The target is a bacterial acylphosphatase.

Target sequence: MRAVAITVHGRVQGVGFRYSLREEAQRRGVRGWVRNRRDGSVEALLSGDAREVDAVLAWAHQGPPSAEVDRVDVADSSETAPDGFEIRATA

Starting binder sequence: NKKEHYTFEDLKEIFLEVVKKHPGYSDKELADIFLDQVEEHSEKPDANRLIRNFVIILKEWRKQQ

Computed backbone of the complex, before any changes:
Amino acid sequence: MRAVAITVHGRVQGVGFRYSLREEAQRRGVRGWVRNRRDGSVEALLSGDAREVDAVLAWAHQGPPSAEVDRVDVADSSETAPDGFEIRATA
Amino acid sequence: NKKEHYTFEDLKEIFLEVVKKHPGYSDKELADIFLDQVEEHSEKPDANRLIRNFVIILKEWRKQQ
């Protein structure tokens, strides 16, 4: 089991990133949340089976077709994930 | 001056503006932009409620195309 907090930098807001990440996570049974940050980045918690978390993380380096991902910062997390995968309010 | 409560009609107006400004965008991209637009003018957005309303409005709009 693995949990990571990620921050996705680039042209990543307004391109379907949150909705697409939620669908990718749900398809793989990865729990957590995603939100826009006011600095223009997308922040997420990914929690679940290590192989599935790594797959969602790999997807996040690309994002949806209109995204231009410059960098993904990854850190191990001890945060408790919700049941399922949520989109949260911008912070 | 943010709104505390959005009616369904308020959301339809925002939806139409988003679709008009973003021709050729996928449903997922439109949903994301729609959420941003409502959040910009809302004090306590409920993303689950907004997504549900977006889906309803989108389905109705597509029937009329």
């Amino acid at each position: 089991m693995r949990a990571v907090a990620i921050t996705v930098h680039g042209r990543v807001q307004g391109v379907g990133f949150r909705y697409s990440l939620r669908e990718e996570a749900q398809r793989r049974g990865v729990r957590g949340w995603v939100r826009n940050r006011r600095d223009g980045s997308v922040e997420a918690l990914l929690s679940g089976d290590a192989r599935e978390v790594d797959a969602v993380l790999a997807w996040a380096h690309q994002g949806p077709p209109s995204a231009e991902v410059d960098r993904v910062d990854v850190a191990d997390s001890s945060e408790t994930a919700p049941d399922g995968f949520e989109i949260r309010a911008t912070a | 001056n943010k709104k505390e409560h959005y009616t369904f009609e308020d959301l339809k107006e925002i939806f139409l503006e988003v679709v008009k400004k973003h021709p050729g965008y996928s449903d997922k991209e439109l949903a994301d932009i729609f959420l941003d637009q409502v959040e910009e003018h809302s004090e306590k957005p409920d993303a689950n409620r907004l997504i549900r309303n977006f889906v309803i409005i989108l389905k109705e709009w597509r029937k009329q195309q």

All structures and outcomes here are computed rather than measured, so real binding may differ.

## Candidate 1: E39N

E39N replaces a glutamate in the binder's second helix with a shorter, neutral asparagine. The starting design, our first parent, has no reliably predicted position on the target, so E39 has no assignable partners. The mutant should bind less avidly than the parent. It cannot be placed reliably either, leaving no contacts to explain the drop, and it is set aside.

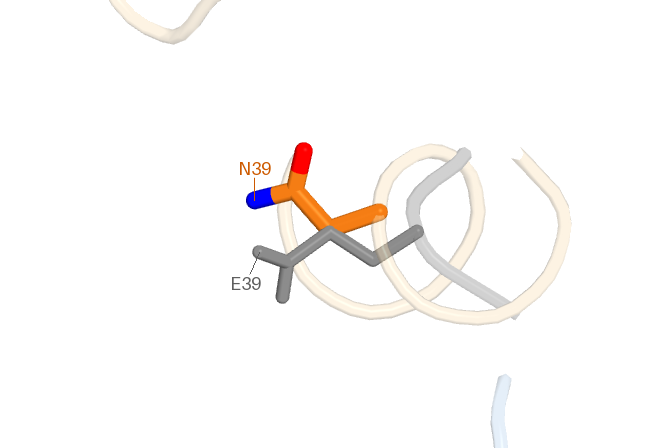
E39N with the old binder overlaid on the new pose, old side chain gray and new orange; target residues, blue in close-ups, are too distant to appear here. These views use one predicted model apiece and draw its polar contacts as dashes; the text goes by what most predictions agree on, which may be fewer bonds.

## Candidate 2: K28R

K28R exchanges one positive side chain for another in helix 2, where the lysine's contacts are likewise uncertain. The variant shows essentially unchanged predicted binding. R28 rests against target Y19 and hydrogen bonds to target S20, but this brings no clear advantage, and the lysine stays.

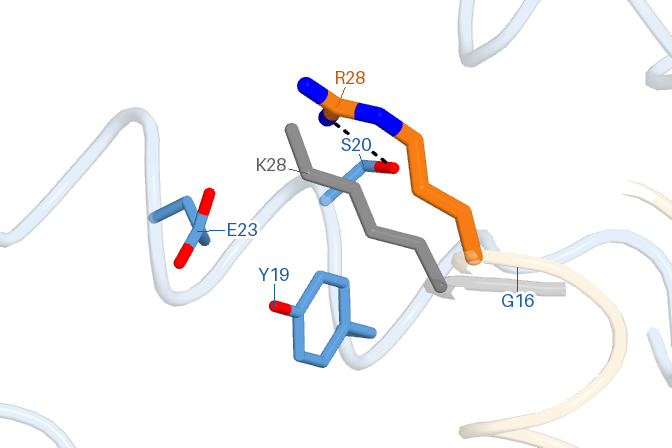
K28R with target residues G16, Y19, S20 and E23.

## Candidate 3: V55E

V55E puts an acid in helix 3, in place of a valine whose partners cannot be assigned. With this mutation, the modelled interaction is reinforced. The binder now has a defined pose, with E55 hydrogen bonding to target Y19. Valine's side chain cannot make such a bond, which may explain the gain. The V55E design becomes the parent.

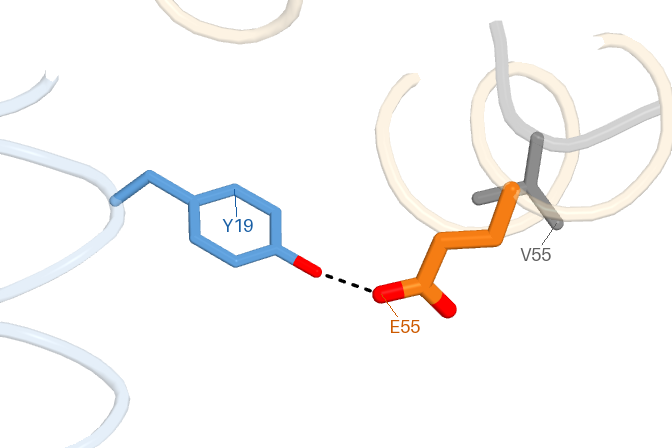
V55E with target residue Y19.

## Candidate 4: E29V

E29V alters a helix 2 glutamate that lies against target V15 and hydrogen bonds to target S66. This binder should hold the target about as avidly as the parent. Valine keeps the V15 contact and gives up the hydrogen bond, suggesting that nonpolar packing can make up the difference. The parent stays as it is.

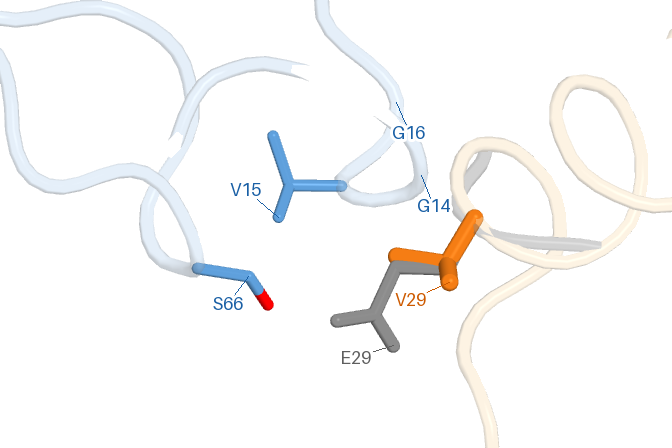
E29V with target residues G14, V15, G16 and S66.

## Candidate 5: E39T

E39T shortens a residue that, in the current parent, lies against target A89 and T90 and hydrogen bonds to both the backbone and side chain of T90. The variant shows poorer predicted binding. T39 makes no lasting contact with the target, probably because threonine is too short to reach this loop.

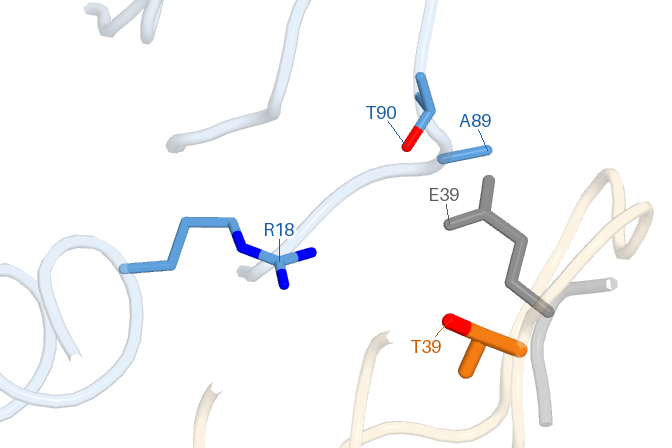
E39T with target residues R18, A89 and T90.

## Candidate 6: D32E

D32E lengthens a helix 2 aspartate by one carbon. D32 sits against target G16, hydrogen bonds to the backbone of G16 and F17, and holds target R18 through a salt bridge and a hydrogen bond from its own backbone. The mutation is predicted to undermine the interaction.

E32 retains only the packing against G16. Binder L35 also loses target I87, and binder D36 loses its hydrogen bond to target N36. Since the charge is the same, the likely problem is geometry: a longer acid cannot fit this loop without shifting the binder.

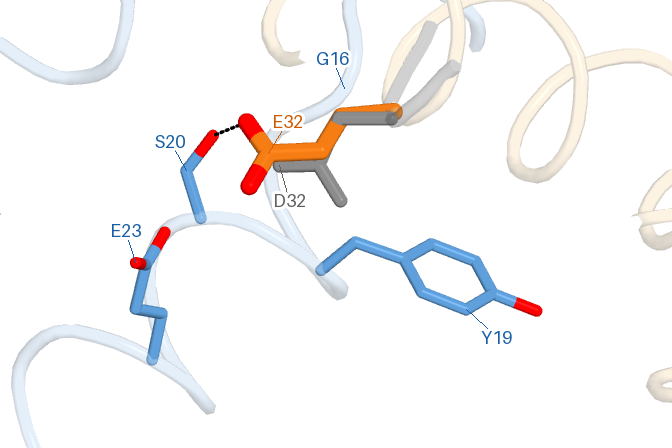
D32E, with the old binder overlaid on the new pose, near target G16, Y19, S20 and E23.

## Candidate 7: D36Y

One helical turn along, D36Y replaces an aspartate that forms a salt bridge with target R18 and a hydrogen bond with target N36. The mutant is expected to bind less avidly than the parent. The tyrosine only grazes target Q13, R18 and N36. Although binder D32 gains a bond to the backbone of target V15, binder L35 loses target I87 and binder E39 loses part of its hold on T90. A neutral ring seems a poor substitute for an acid beside the arginine.

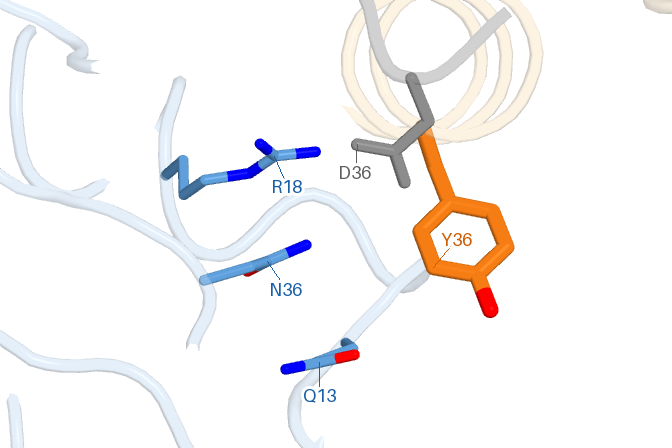
D36Y with target residues Q13, R18 and N36.

## Candidate 8: E29I

E29I puts isoleucine where the parent's glutamate meets target V15 and S66. Computed binding is about the same. Like valine, I29 touches V15 without bonding to S66, so that bond appears dispensable when an aliphatic side chain fills the position. E29 is retained.

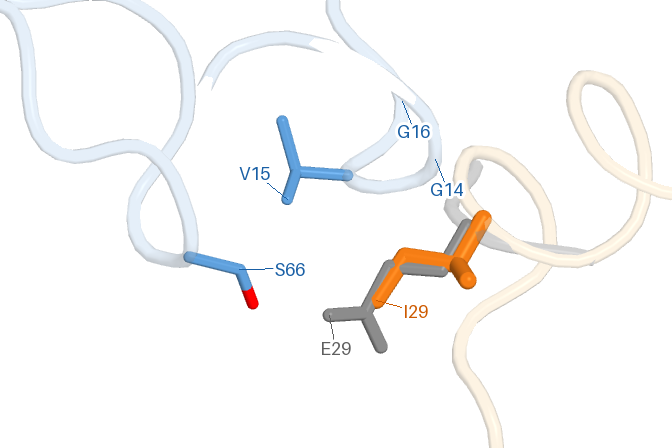
E29I with target residues G14, V15, G16 and S66.

## Candidate 9: E29D

E29D keeps the charge but shortens the side chain that reaches target V15 and S66. The predicted interaction is severely undermined, and the binder no longer has a dependable placement. That leaves no contacts to inspect. One possibility is that aspartate offers neither the reach of glutamate nor the nonpolar surface of valine or isoleucine.

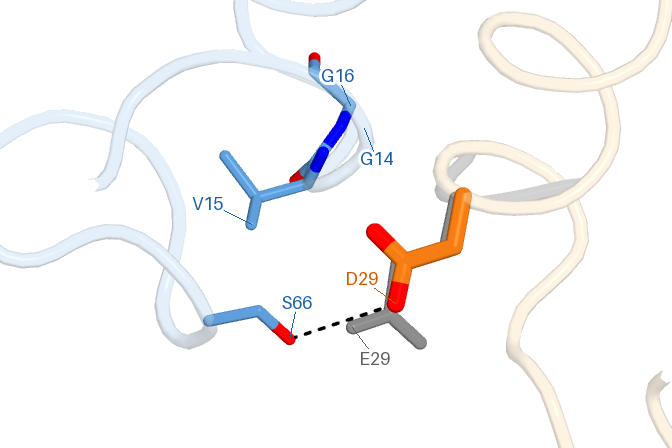
E29D with target residues G14, V15, G16 and S66.

## Candidate 10: A47L

A47L enlarges a helix 3 alanine that touches target I87. The binder with A47L should bind more avidly than the parent. Leucine settles against target A89, while binder D32 gains a hydrogen bond to the backbone of target V15. The larger nonpolar side chain probably covers this stretch near the target's C-terminus more fully. The parent now carries V55E+A47L.

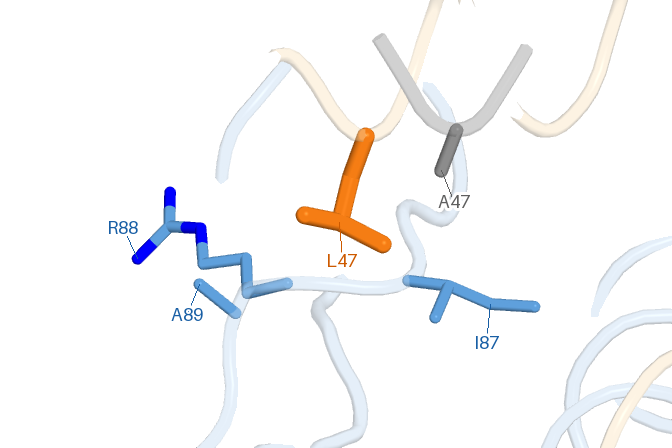
A47L with target residues I87, R88 and A89.

## Candidate 11: K28L

K28L removes a lysine that lies along target Y19, S20 and E23 and forms a salt bridge with E23. The variant shows poorer binding in the prediction. Of those partners, leucine keeps only Y19, and new packing of binder E29 on target S66 and binder L47 on target R88 does not compensate. Positive charge probably matters here, consistent with arginine being tolerated in the starting design.

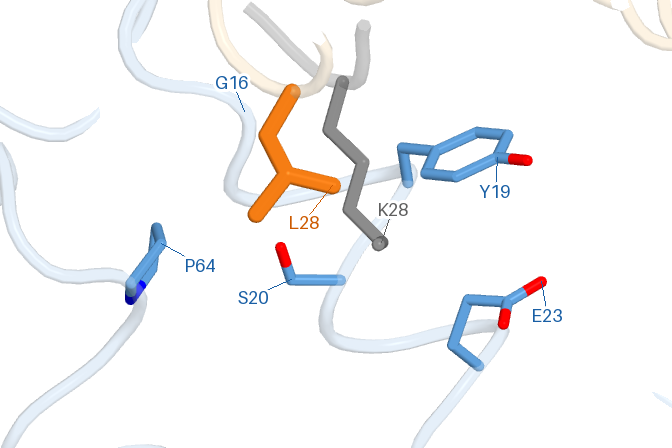
K28L with target residues G16, Y19, S20, E23 and P64.

## Candidate 12: E29Y

E29Y brings an aromatic ring to the binder position facing target V15 and S66. As a result, the modelled interaction is weakened. Y29 lies against target G14 and V15 and hydrogen bonds to the G14 backbone, but the S66 bond is gone. Binder I51 gains contact with target R22, while binder K28 stops packing against target E23. The bulky ring may nudge the binder out of its preferred fit.

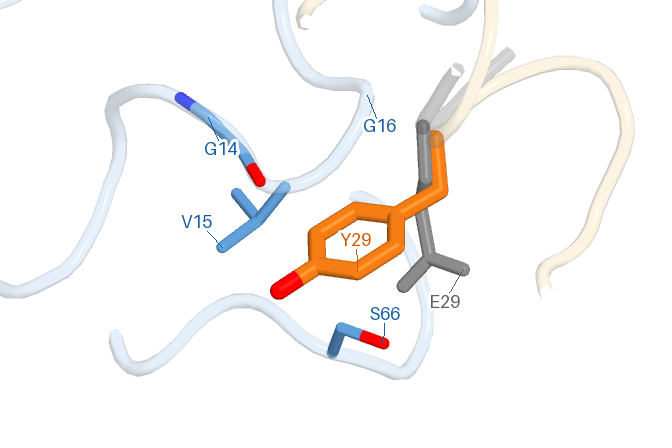
E29Y with target residues G14, V15, G16 and S66.

## Candidate 13: V18T

V18T adds polarity in the binder's first helix, at a valine with no consistent target contact. This binder should attach about as avidly as the parent. Threonine also stays clear of the target, and its similar shape probably disturbs little. The mutation is not carried forward.

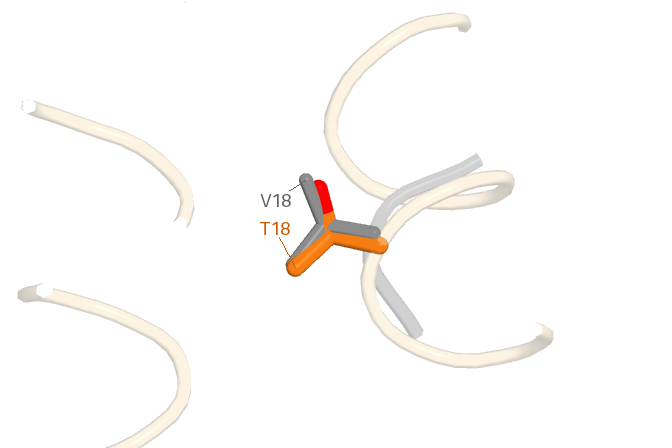
V18T, with no target residue near enough to show.

## Candidate 14: E39Y

E39Y replaces the binder glutamate that touches target A89 and hydrogen bonds to target T90. The variant shows far poorer predicted binding. Tyrosine still lies against both residues and bonds to the T90 backbone, but the bond to the T90 side chain is lost, along with the negative charge. With asparagine and threonine also faring worse, the position seems to favor a long acid, though the contacts alone do not explain so large a drop.

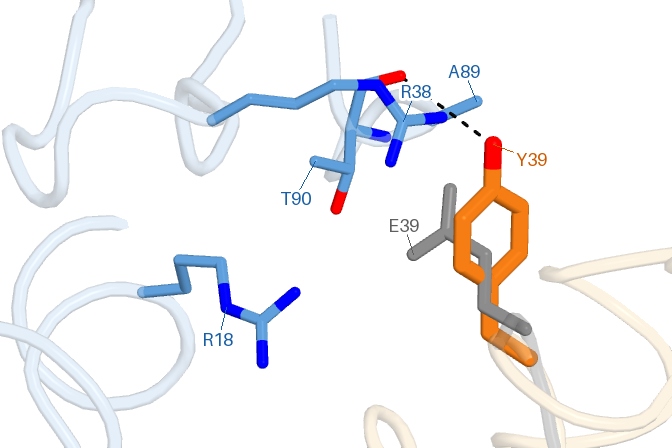
E39Y with target residues R18, R38, A89 and T90.

## Candidate 15: L50A

L50A trims a helix 3 leucine that has no persistent contact with the target. The mutation is predicted to reinforce the interaction.

Alanine does not engage the target either, so the effect is probably indirect, perhaps letting the helices settle differently. Binder N48 now touches target E86 and bonds to the backbone of I87, and binder D32 adds packing against target R18. In exchange, binder K28 stops packing against target S20 and E23, and D32 loses its bond to target V15. The parent becomes V55E+A47L+L50A.

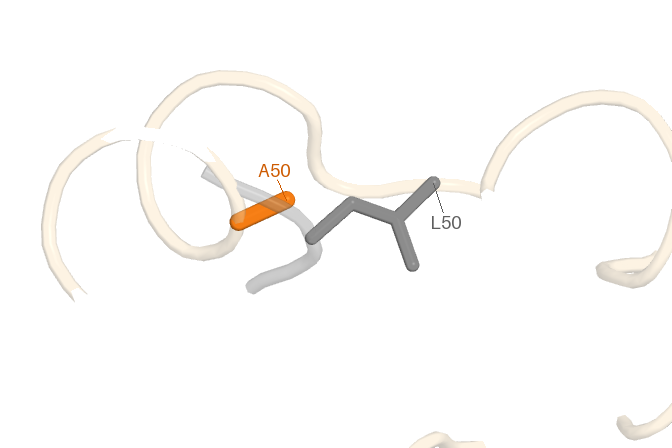
L50A, with no target residue near enough to show.

## Candidate 16: E29L

E29L substitutes leucine for the glutamate that still contacts target V15 and S66. The mutant should bind about as avidly as the parent. L29 keeps only the V15 contact.

Elsewhere, binder D32 trades its bond to target F17 and its packing on R18 for bonds to the backbone of G14 and V15. Binder K28 regains target S20, and binder N48 loses its bond to target I87. These shifts appear to cancel out, and E29 stays.

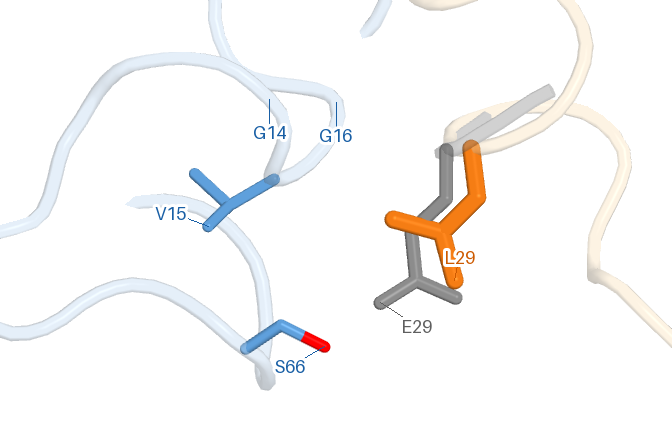
E29L with target residues G14, V15, G16 and S66.

## What this target wants

The best design overall is V55E+A47L+L50A, with a confidently modelled interface and far better predicted binding than the start.

Final binder sequence: NKKEHYTFEDLKEIFLEVVKKHPGYSDKELADIFLDQVEEHSEKPDLNRAIRNFEIILKEWRKQQ

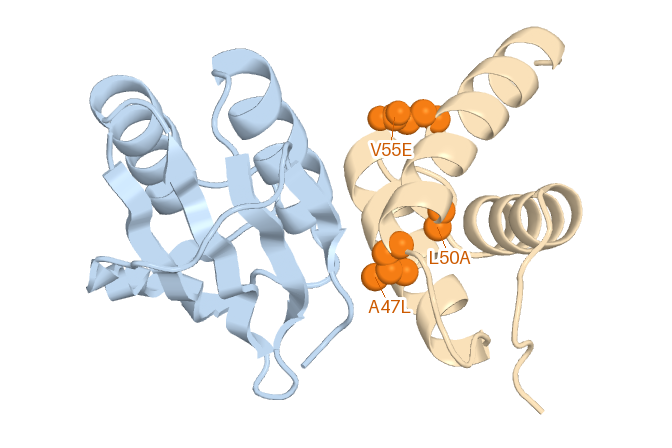
The whole final complex, with the target pale blue, the binder pale orange and the side chains changed by V55E+A47L+L50A as orange spheres.

The predictions favor a binder whose second helix presents acids of the right length. Aspartate at 32 bonds to the target backbone at G16, F17 and Y19, and joins aspartate at 36 in pairing with target R18. Glutamate at 39 reaches target T90. A positive residue at 28 complements target E23, while position 29, beside target V15, accepts glutamate or an aliphatic valine, isoleucine or leucine.

On helix 3, the favored glutamate at 55 hydrogen bonds to target Y19 and forms a salt bridge with R22. Nonpolar side chains fill in the rest: binder A31 and I51 meet target Y19, and binder L35 and L47 meet target I87 in the final model. Alanine is preferred to leucine at 50, possibly because it helps binder N48 reach the target's strand.

The changes predicted to cost binding, and so the ones to avoid, are leucine at 28, asparagine or threonine at 39, and tyrosine at 29, 36 or 39. Swapping one acid for the other is also disfavored at 29 and 32, where reach appears to matter even when the charge is preserved.